A tryptophan projects from a helix of SdhE, with arginines close by. This FAD assembly factor from Pseudomonadota is the target of a 91-residue minibinder.

Target sequence: MRREERSMLLWRCRRGARELDALLTPFTEQHYESMPTSQRAALGRLLKRQDPEILDWLFNRTRPDEPELGALIDAILEFKVKKKSQSPETE

Starting binder: SEYLYFKKRLKKNIQLKKLLEKELKKRKKFKNIKVKLDIYEYNGKKYVSLMLVIDEDDIFINDYGPYYSYKKFDKKEVVKDIIDFLNDFYQ

Backbone model:
């Protein structure tokens, strides 16, 4: 049985960095079906990047070098804000 | 220490790479899949990652987040998960 692009992207979201896994997997699960083809391709390119670089983007330390990756990071940051506002603040 | 921690991760990734290569070679449909060990530095820290190279795409494999972040590393379970995914994906 052939797996779809969705299955490969979700598998690649499993990075071993807890912060990334907690964002990339649920973001992809919730948004993949509504993404245009160009955004899905951009997610594939983002997932080729190394974890420290992606973390720097998500913590607003640096910016992606492509407009489509920048837009995707902005969408993930919006998702992160919603997730943070729904979680109890702990130390 | 950070140096000792990096050396432990490197040793685990070398063992993982060897086991994964052995399992891939058992299956003719995976003969063109290569495993790449990548050692890199970012912001003064050393990292190690494992990648599958499939066609023109590097597919990122790490120490595998769910196992590494909660429990001790089990390379046999990680390899089985990777092989199971590839079998589903490439029928």

All structures here are predicted, and every outcome comes from comparing modelled interfaces, with nothing measured. Each round alters the template, the best design so far. Changed residues belong to the binder, and the partners they contact belong to the target.

## Round 1

Problem: What follows from Y64N in a loop, with F85A and F89W in helix 2?

Solution: The calculation shows no clear preference, so the template stays. Asn64 loses the tyrosine's hydrogen bond to Arg14, and Ala85 keeps only Trp11. The larger Trp89 spreads over Ser7, Met8 and Trp11, perhaps covering what Phe85 vacates.

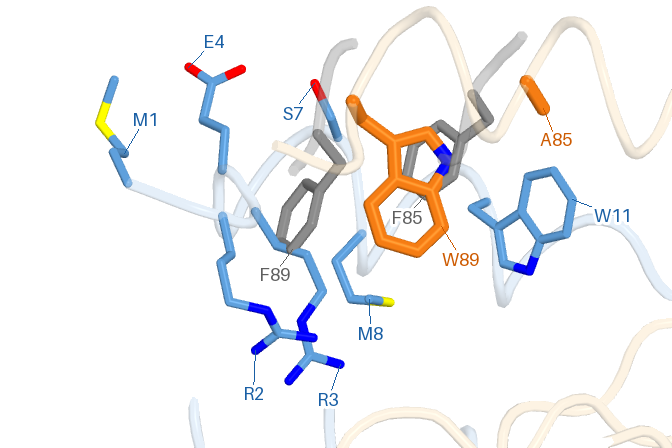
F89W and F85A near target Ser7, Met8 and Trp11, with old side chains gray, new ones orange and target residues blue. The close-ups each come from a single predicted structure, whose polar contacts are dashed; the discussion ignores those that don't recur across predictions.

## Round 2

Problem: How do F85L and F89N, both in helix 2, fare?

Solution: They come out about level and are not kept. The binder shifts, and both positions leave Met8 while contacting Trp11. A new salt bridge from binder Asp57 to Arg3 may help compensate.

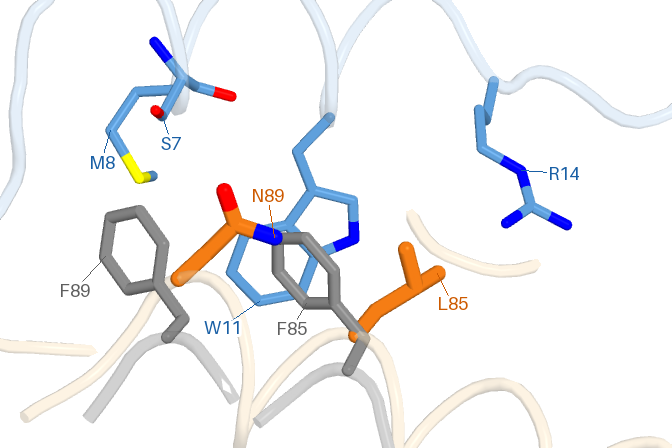
F89N and F85L near target Met8, Trp11 and Arg14, with the old binder laid onto the new pose.

## Round 3

Problem: What about Y47M and F60L in the strands, P66Q in a loop and I82V in helix 2?

Solution: The set is disfavored by the calculation. In the template, Tyr47 rests against Pro52 and Ile82 against Trp11. Losing an aromatic ring and trimming a hydrophobic side chain may hurt, but the variant cannot be placed reliably.

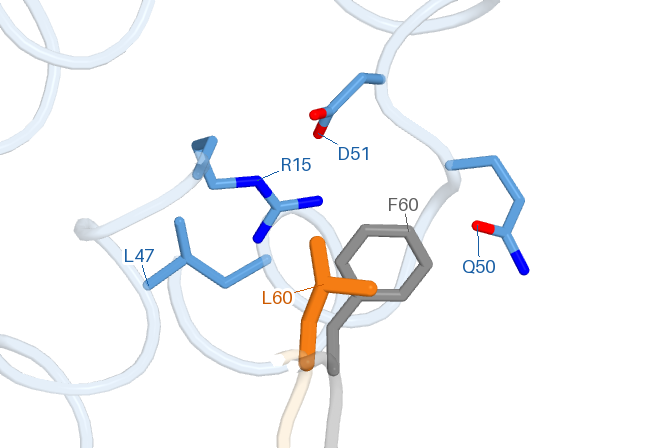
F60L near target Arg15, Leu47 and Gln50.

## Round 4

Problem: How does the calculation treat Y42F and F60L in the strands, with S69F and Q91F in loops?

Solution: It is essentially indifferent, and the template stands. Phe42 loses the hydrogen bond to Asp56 but still lies against Pro52, Glu53 and Asp56, suggesting that the ring matters more than the hydroxyl. The other positions have little target contact.

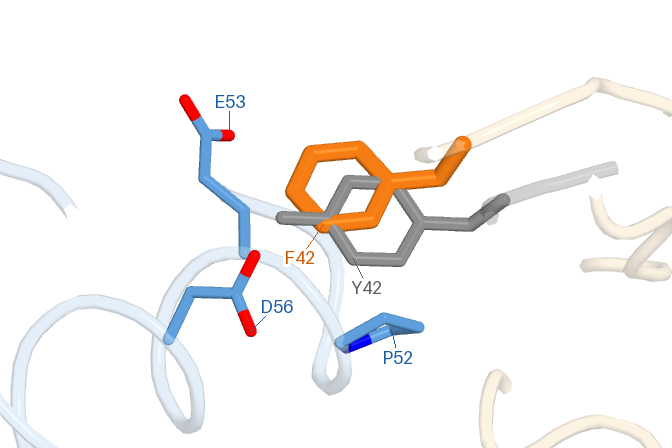
Y42F near target Pro52, Glu53 and Asp56.

## Round 5

Problem: What happens with Y40N in strand 1, F85P and F89Y in helix 2, and terminal Q91W?

Solution: The calculation disfavors them, and yields no trustworthy binding arrangement. Asn40 removes a ring that covered Gln50 and Pro52, while proline could disrupt the helix facing Trp11. Either might contribute.

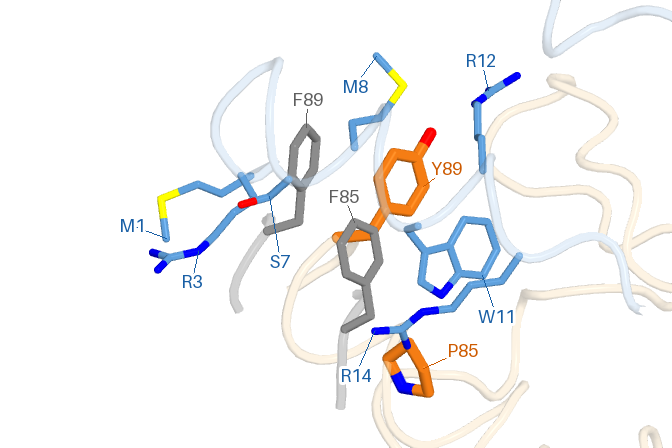
F89Y and F85P near target Ser7, Met8 and Trp11.

## Round 6

Problem: How do Y42I in strand 1, F85I in helix 2 and terminal Q91Y compare?

Solution: They are strongly disfavored, with the binder's position left uncertain. Branched isoleucines replace flat rings against Pro52 and Trp11. Since earlier rounds tolerate smaller residues at 85, position 42 is the likelier cause.

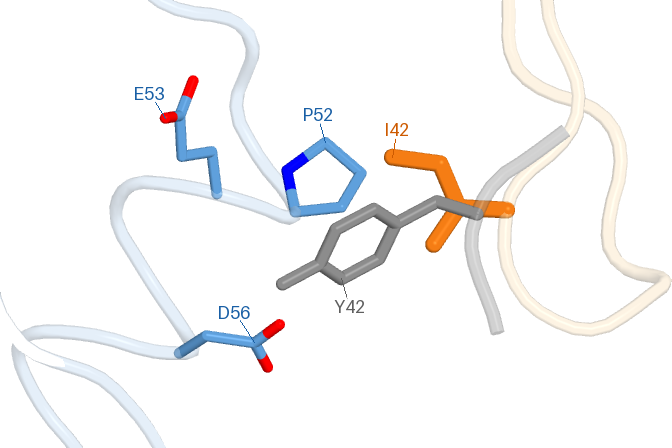
Y42I near target Pro52, Glu53 and Asp56.

## Round 7

Problem: What comes of I61R in strand 3, with S69G and K71R in a loop?

Solution: The calculation favors the trio, which enters the template. None of these positions had lasting target contact. Now Arg61 grazes the Lys48–Gln50 stretch, and Arg71 approaches the like-charged Arg18. The gain may be indirect: the binder shifts, giving its Asp58 a salt bridge and backbone hydrogen bond to Arg12.

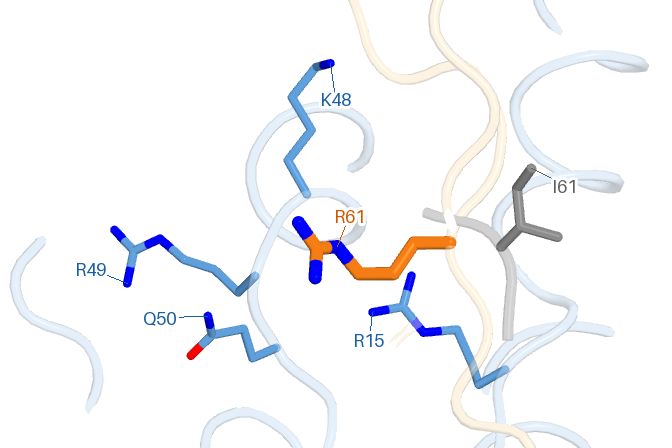
I61R near target Arg15, Lys48, Arg49 and Gln50.

## Round 8

Problem: How do strand changes Y42N and F60M fare with Y67E in a loop and F89W in helix 2?

Solution: This combination is disfavored. Asn42 retains only Pro52, and both it and binder Asn43 lack the former hydrogen bonds to Asp56. Met60 has little of the phenylalanine's contact with Trp11, while Trp89 gains no partners.

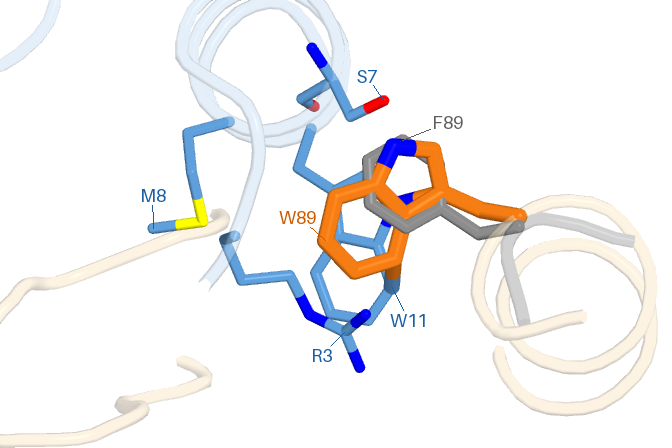
F89W near target Arg3 and Met8, with the old binder laid onto the new pose.

## Round 9

Problem: What follows from D38S in strand 1, with D58Q and R61L in strand 3?

Solution: The calculation disfavors the variant. Neutral Gln58 keeps the backbone hydrogen bond to Arg12 but gives up salt bridges to Arg12 and Lys48. Ser38 and Leu61 lose their light target contacts. No single loss can be blamed.

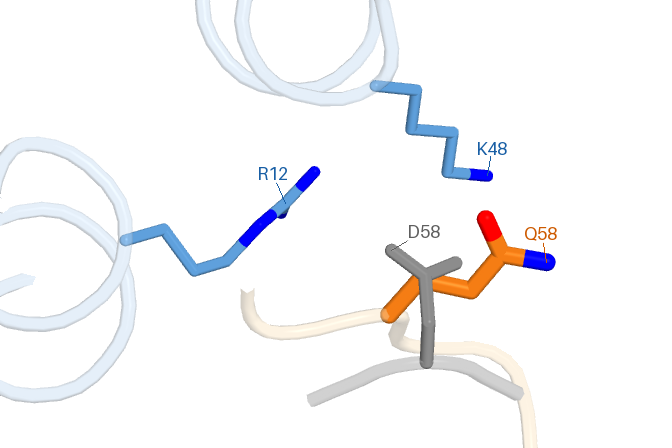
D58Q near target Arg12 and Lys48.

## Round 10

Problem: What about Y42S in strand 1 with F60R in strand 3?

Solution: The pair is disfavored by the calculation. Ser42 hydrogen-bonds to Glu53, but in the shifted complex neither it nor binder Tyr40 covers Pro52. Arg60 also loses the phenylalanine's contact with Trp11.

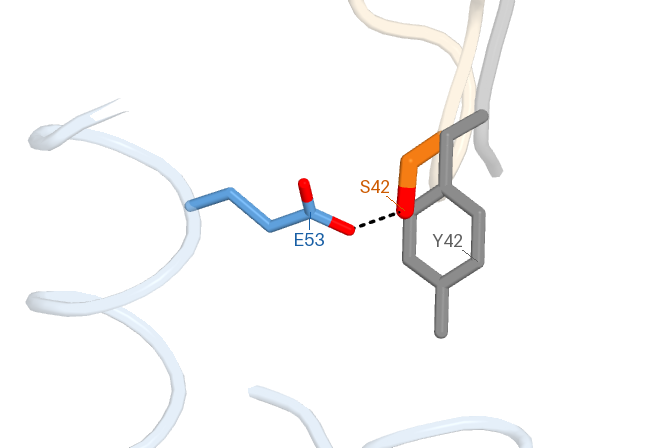
Y42S near target Glu53, with the old binder laid onto the new pose.

## Round 11

Problem: What happens when D58Q and F60R are combined in strand 3?

Solution: Together they are favored, and both are carried forward. Gln58 loses the salt bridges, but Arg60 lies against Trp11, as arginine often does with aromatic rings, despite nearby Arg14. Binder Asp38 and Arg61 gain contacts with Gln50. Both changes appeared in disfavored sets, so their companions evidently matter.

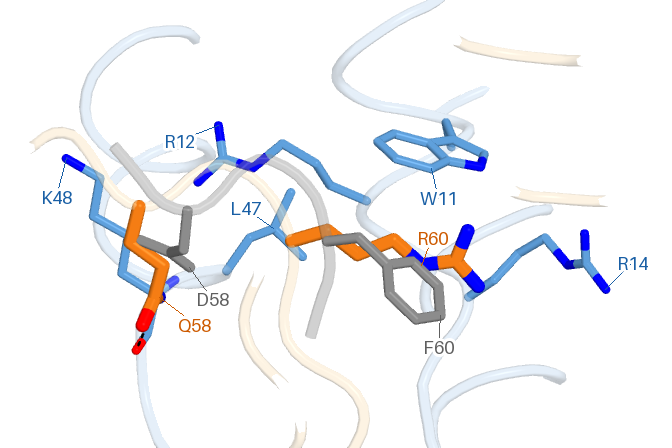
F60R and D58Q near target Trp11, Arg12, Arg14 and Lys48.

## Round 12

Problem: How do Y42W in strand 1 and F85L in helix 2 fare?

Solution: The calculation strongly disfavors them. Trp42 still contacts Pro52 and hydrogen-bonds to Asp56, but Leu85 leaves Ser7 and Met8, and binder Arg61 loses Gln50 as the complex shifts. The bulkier ring may displace the binder, though the pairing leaves this unproven.

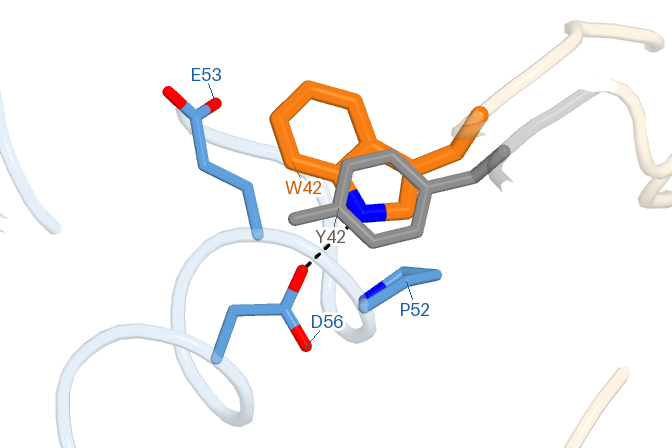
Y42W near target Pro52, Glu53 and Asp56.

## Round 13

Problem: What comes of loop changes E56D and Y70W, with N62I in strand 3 and D81E in helix 2?

Solution: All four enter the template, as the set is favored. The longer Glu81 keeps the salt bridge to Arg14, adds packing there and hydrogen-bonds to Trp11. That is a plausible source of the gain, since Asp56, Ile62 and Trp70 of the binder make little target contact.

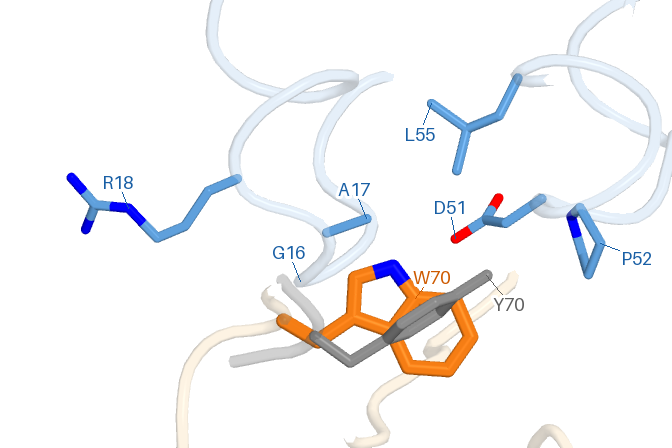
Y70W near target Gly16, Ala17 and Arg18.

## Round 14

Problem: What about I59E and I62N in strand 3, with D63E in the next loop?

Solution: They are heavily disfavored. Glu59 loses the isoleucine's packing against Lys48 and its backbone hydrogen bond to Arg12. Glu63 loses backbone pairing with Arg15 yet remains near the like-charged Asp51. Asn62 reaches Trp11, apparently too little compensation for a displaced strand.

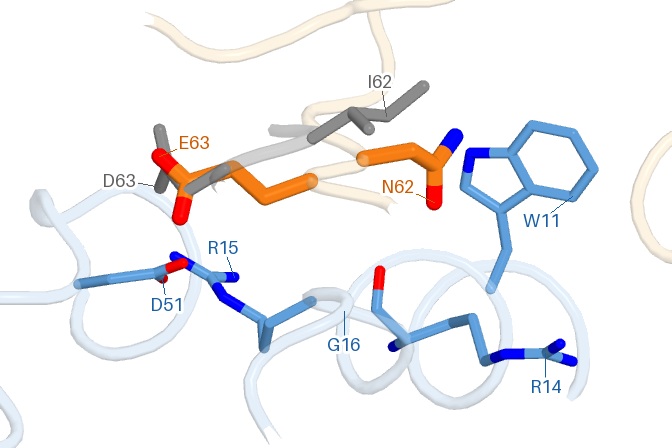
D63E and I62N near target Trp11, Arg15 and Asp51.

## Round 15

Problem: How does R61Y in strand 3 fare with I82V, F89A and Y90F in and around helix 2?

Solution: The variant is strongly disfavored by the calculation. Tyr61 loses the arginine's contacts with Arg15, Gln50 and the Lys48 backbone. Val82 leaves Trp11, and Ala89 leaves Ser7 and Met8. The binder shifts, probably because strand and helix both lose support.

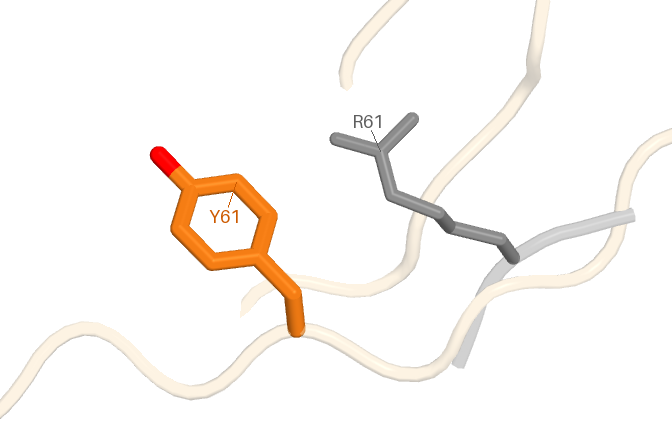
R61Y, with the old binder laid onto the new pose and no target residue close enough to draw.

## Round 16

Problem: What follows from strand changes Y42E and I59V, with F85A in helix 2?

Solution: The calculation sharply disfavors them and finds no dependable placement. Glu42 would replace the ring on Pro52 with a negative charge beside Glu53 and Asp56, a likely repulsion. Val59 and Ala85 also offer less hydrophobic surface.

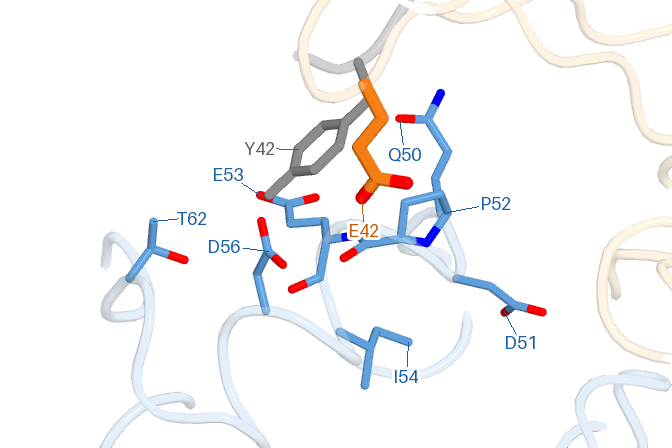
Y42E near target Pro52, Glu53 and Asp56, with the variant laid onto the template's pose.

## Round 17

Problem: What happens with D63Y in a loop, plus E81Y and I82L in helix 2?

Solution: This set is strongly disfavored. Tyr63 removes the like-charge pairing with Asp51, but its backbone hydrogen bond moves from Arg15 to Gly16. Tyr81 gives up the Arg14 salt bridge and Trp11 hydrogen bond, while Leu82 still meets Trp11. Added packing seems a poor substitute for these polar links.

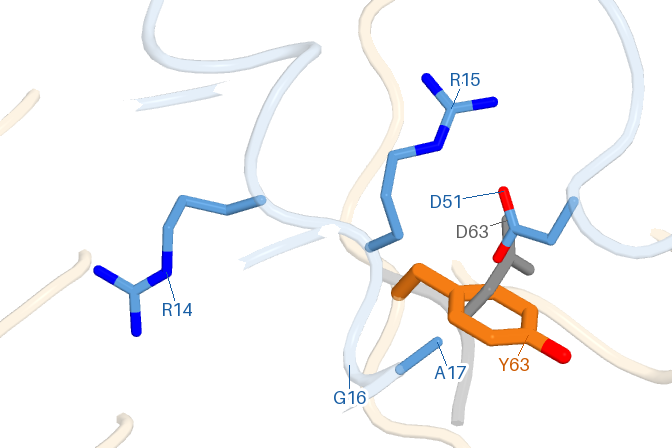
D63Y near target Arg15, Gly16 and Asp51, with the old binder laid onto the new pose.

## Round 18

Problem: How do Y47F in strand 2, loop changes D63N and G69V, and F89L in helix 2 compare?

Solution: They are heavily disfavored by the calculation. The local contacts hardly explain it: Phe47 keeps Pro52, Asn63 hydrogen-bonds to Asp51, Val69 gains Gly16 and Arg18, and Leu89 keeps Met8. Losses elsewhere may matter, including binder Ile59 against Lys48 and Glu81's hydrogen bond to Trp11.

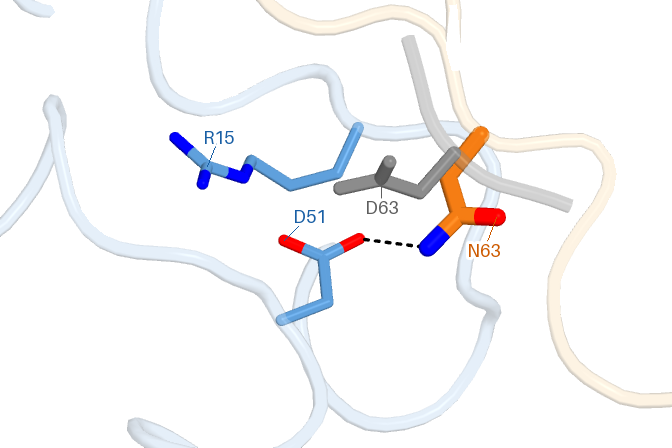
D63N near target Arg15 and Asp51.

## Round 19

Problem: What comes of strand changes Y42A and R61Q, with E81M in helix 2?

Solution: The calculation strongly disfavors them, and the modelled arrangement is unreliable. They remove the ring on Pro52, the arginine reaching the Lys48 backbone and the charge paired with Arg14. Their separate costs are unknown.

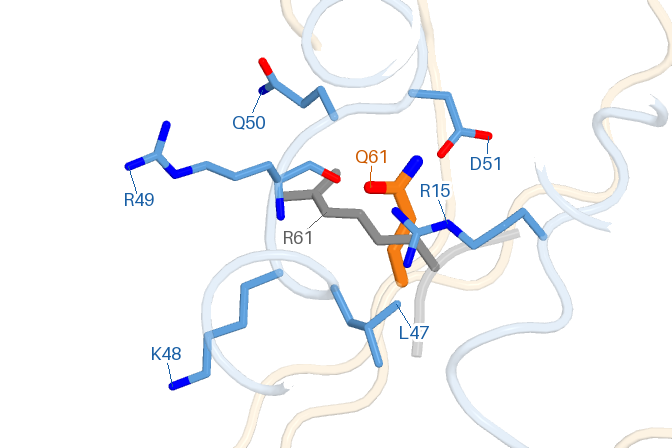
R61Q near target Arg15, Lys48 and Gln50, with the variant laid onto the template's pose.

## What the target wants

The best design is the round 13 template, which also carries the changes from rounds 7 and 11. It is strongly favored over the start, with a confidently predicted interface.

Final binder: SEYLYFKKRLKKNIQLKKLLEKELKKRKKFKNIKVKLDIYEYNGKKYVSLMLVIDDDQIRRIDYGPYYGWRKFDKKEVVKEIIDFLNDFYQ

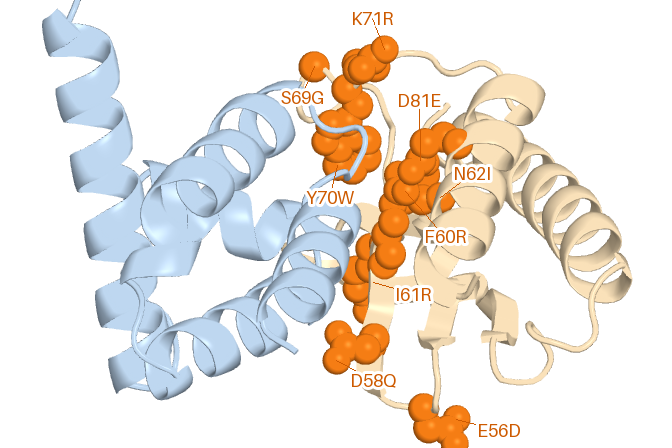
The final complex, with the target pale blue, the binder pale orange and side chains that differ from the start as orange spheres.

The predictions favor aromatic cover for target Pro52, supplied by binder Tyr40, Tyr42 and Tyr47. Position 42 appears to want tyrosine or phenylalanine, since every set with another residue there is disfavored.

Around target Met8 and Trp11, they favor a hydrophobic surface from binder Leu52, Ile54, Ile82, Phe85 and Phe89, although 85 and 89 tolerate some substitutions early on. Binder Glu81 adds an acidic side chain that reaches both Trp11 and Arg14.

Along strand 3 and the following loop, the favored pattern has Asp57 and Ile59 against target Lys48, Gln58 against Arg12, Arg60 against Trp11, Arg61 against Gln50, and the Asp63 backbone paired with Arg15. The predictions argue against disturbing this strand's hydrogen bonds, putting an acid beside target Glu53 and Asp56, or trading Glu81's polar links for bulk. These preferences are inferred from grouped changes, and real binding remains untested.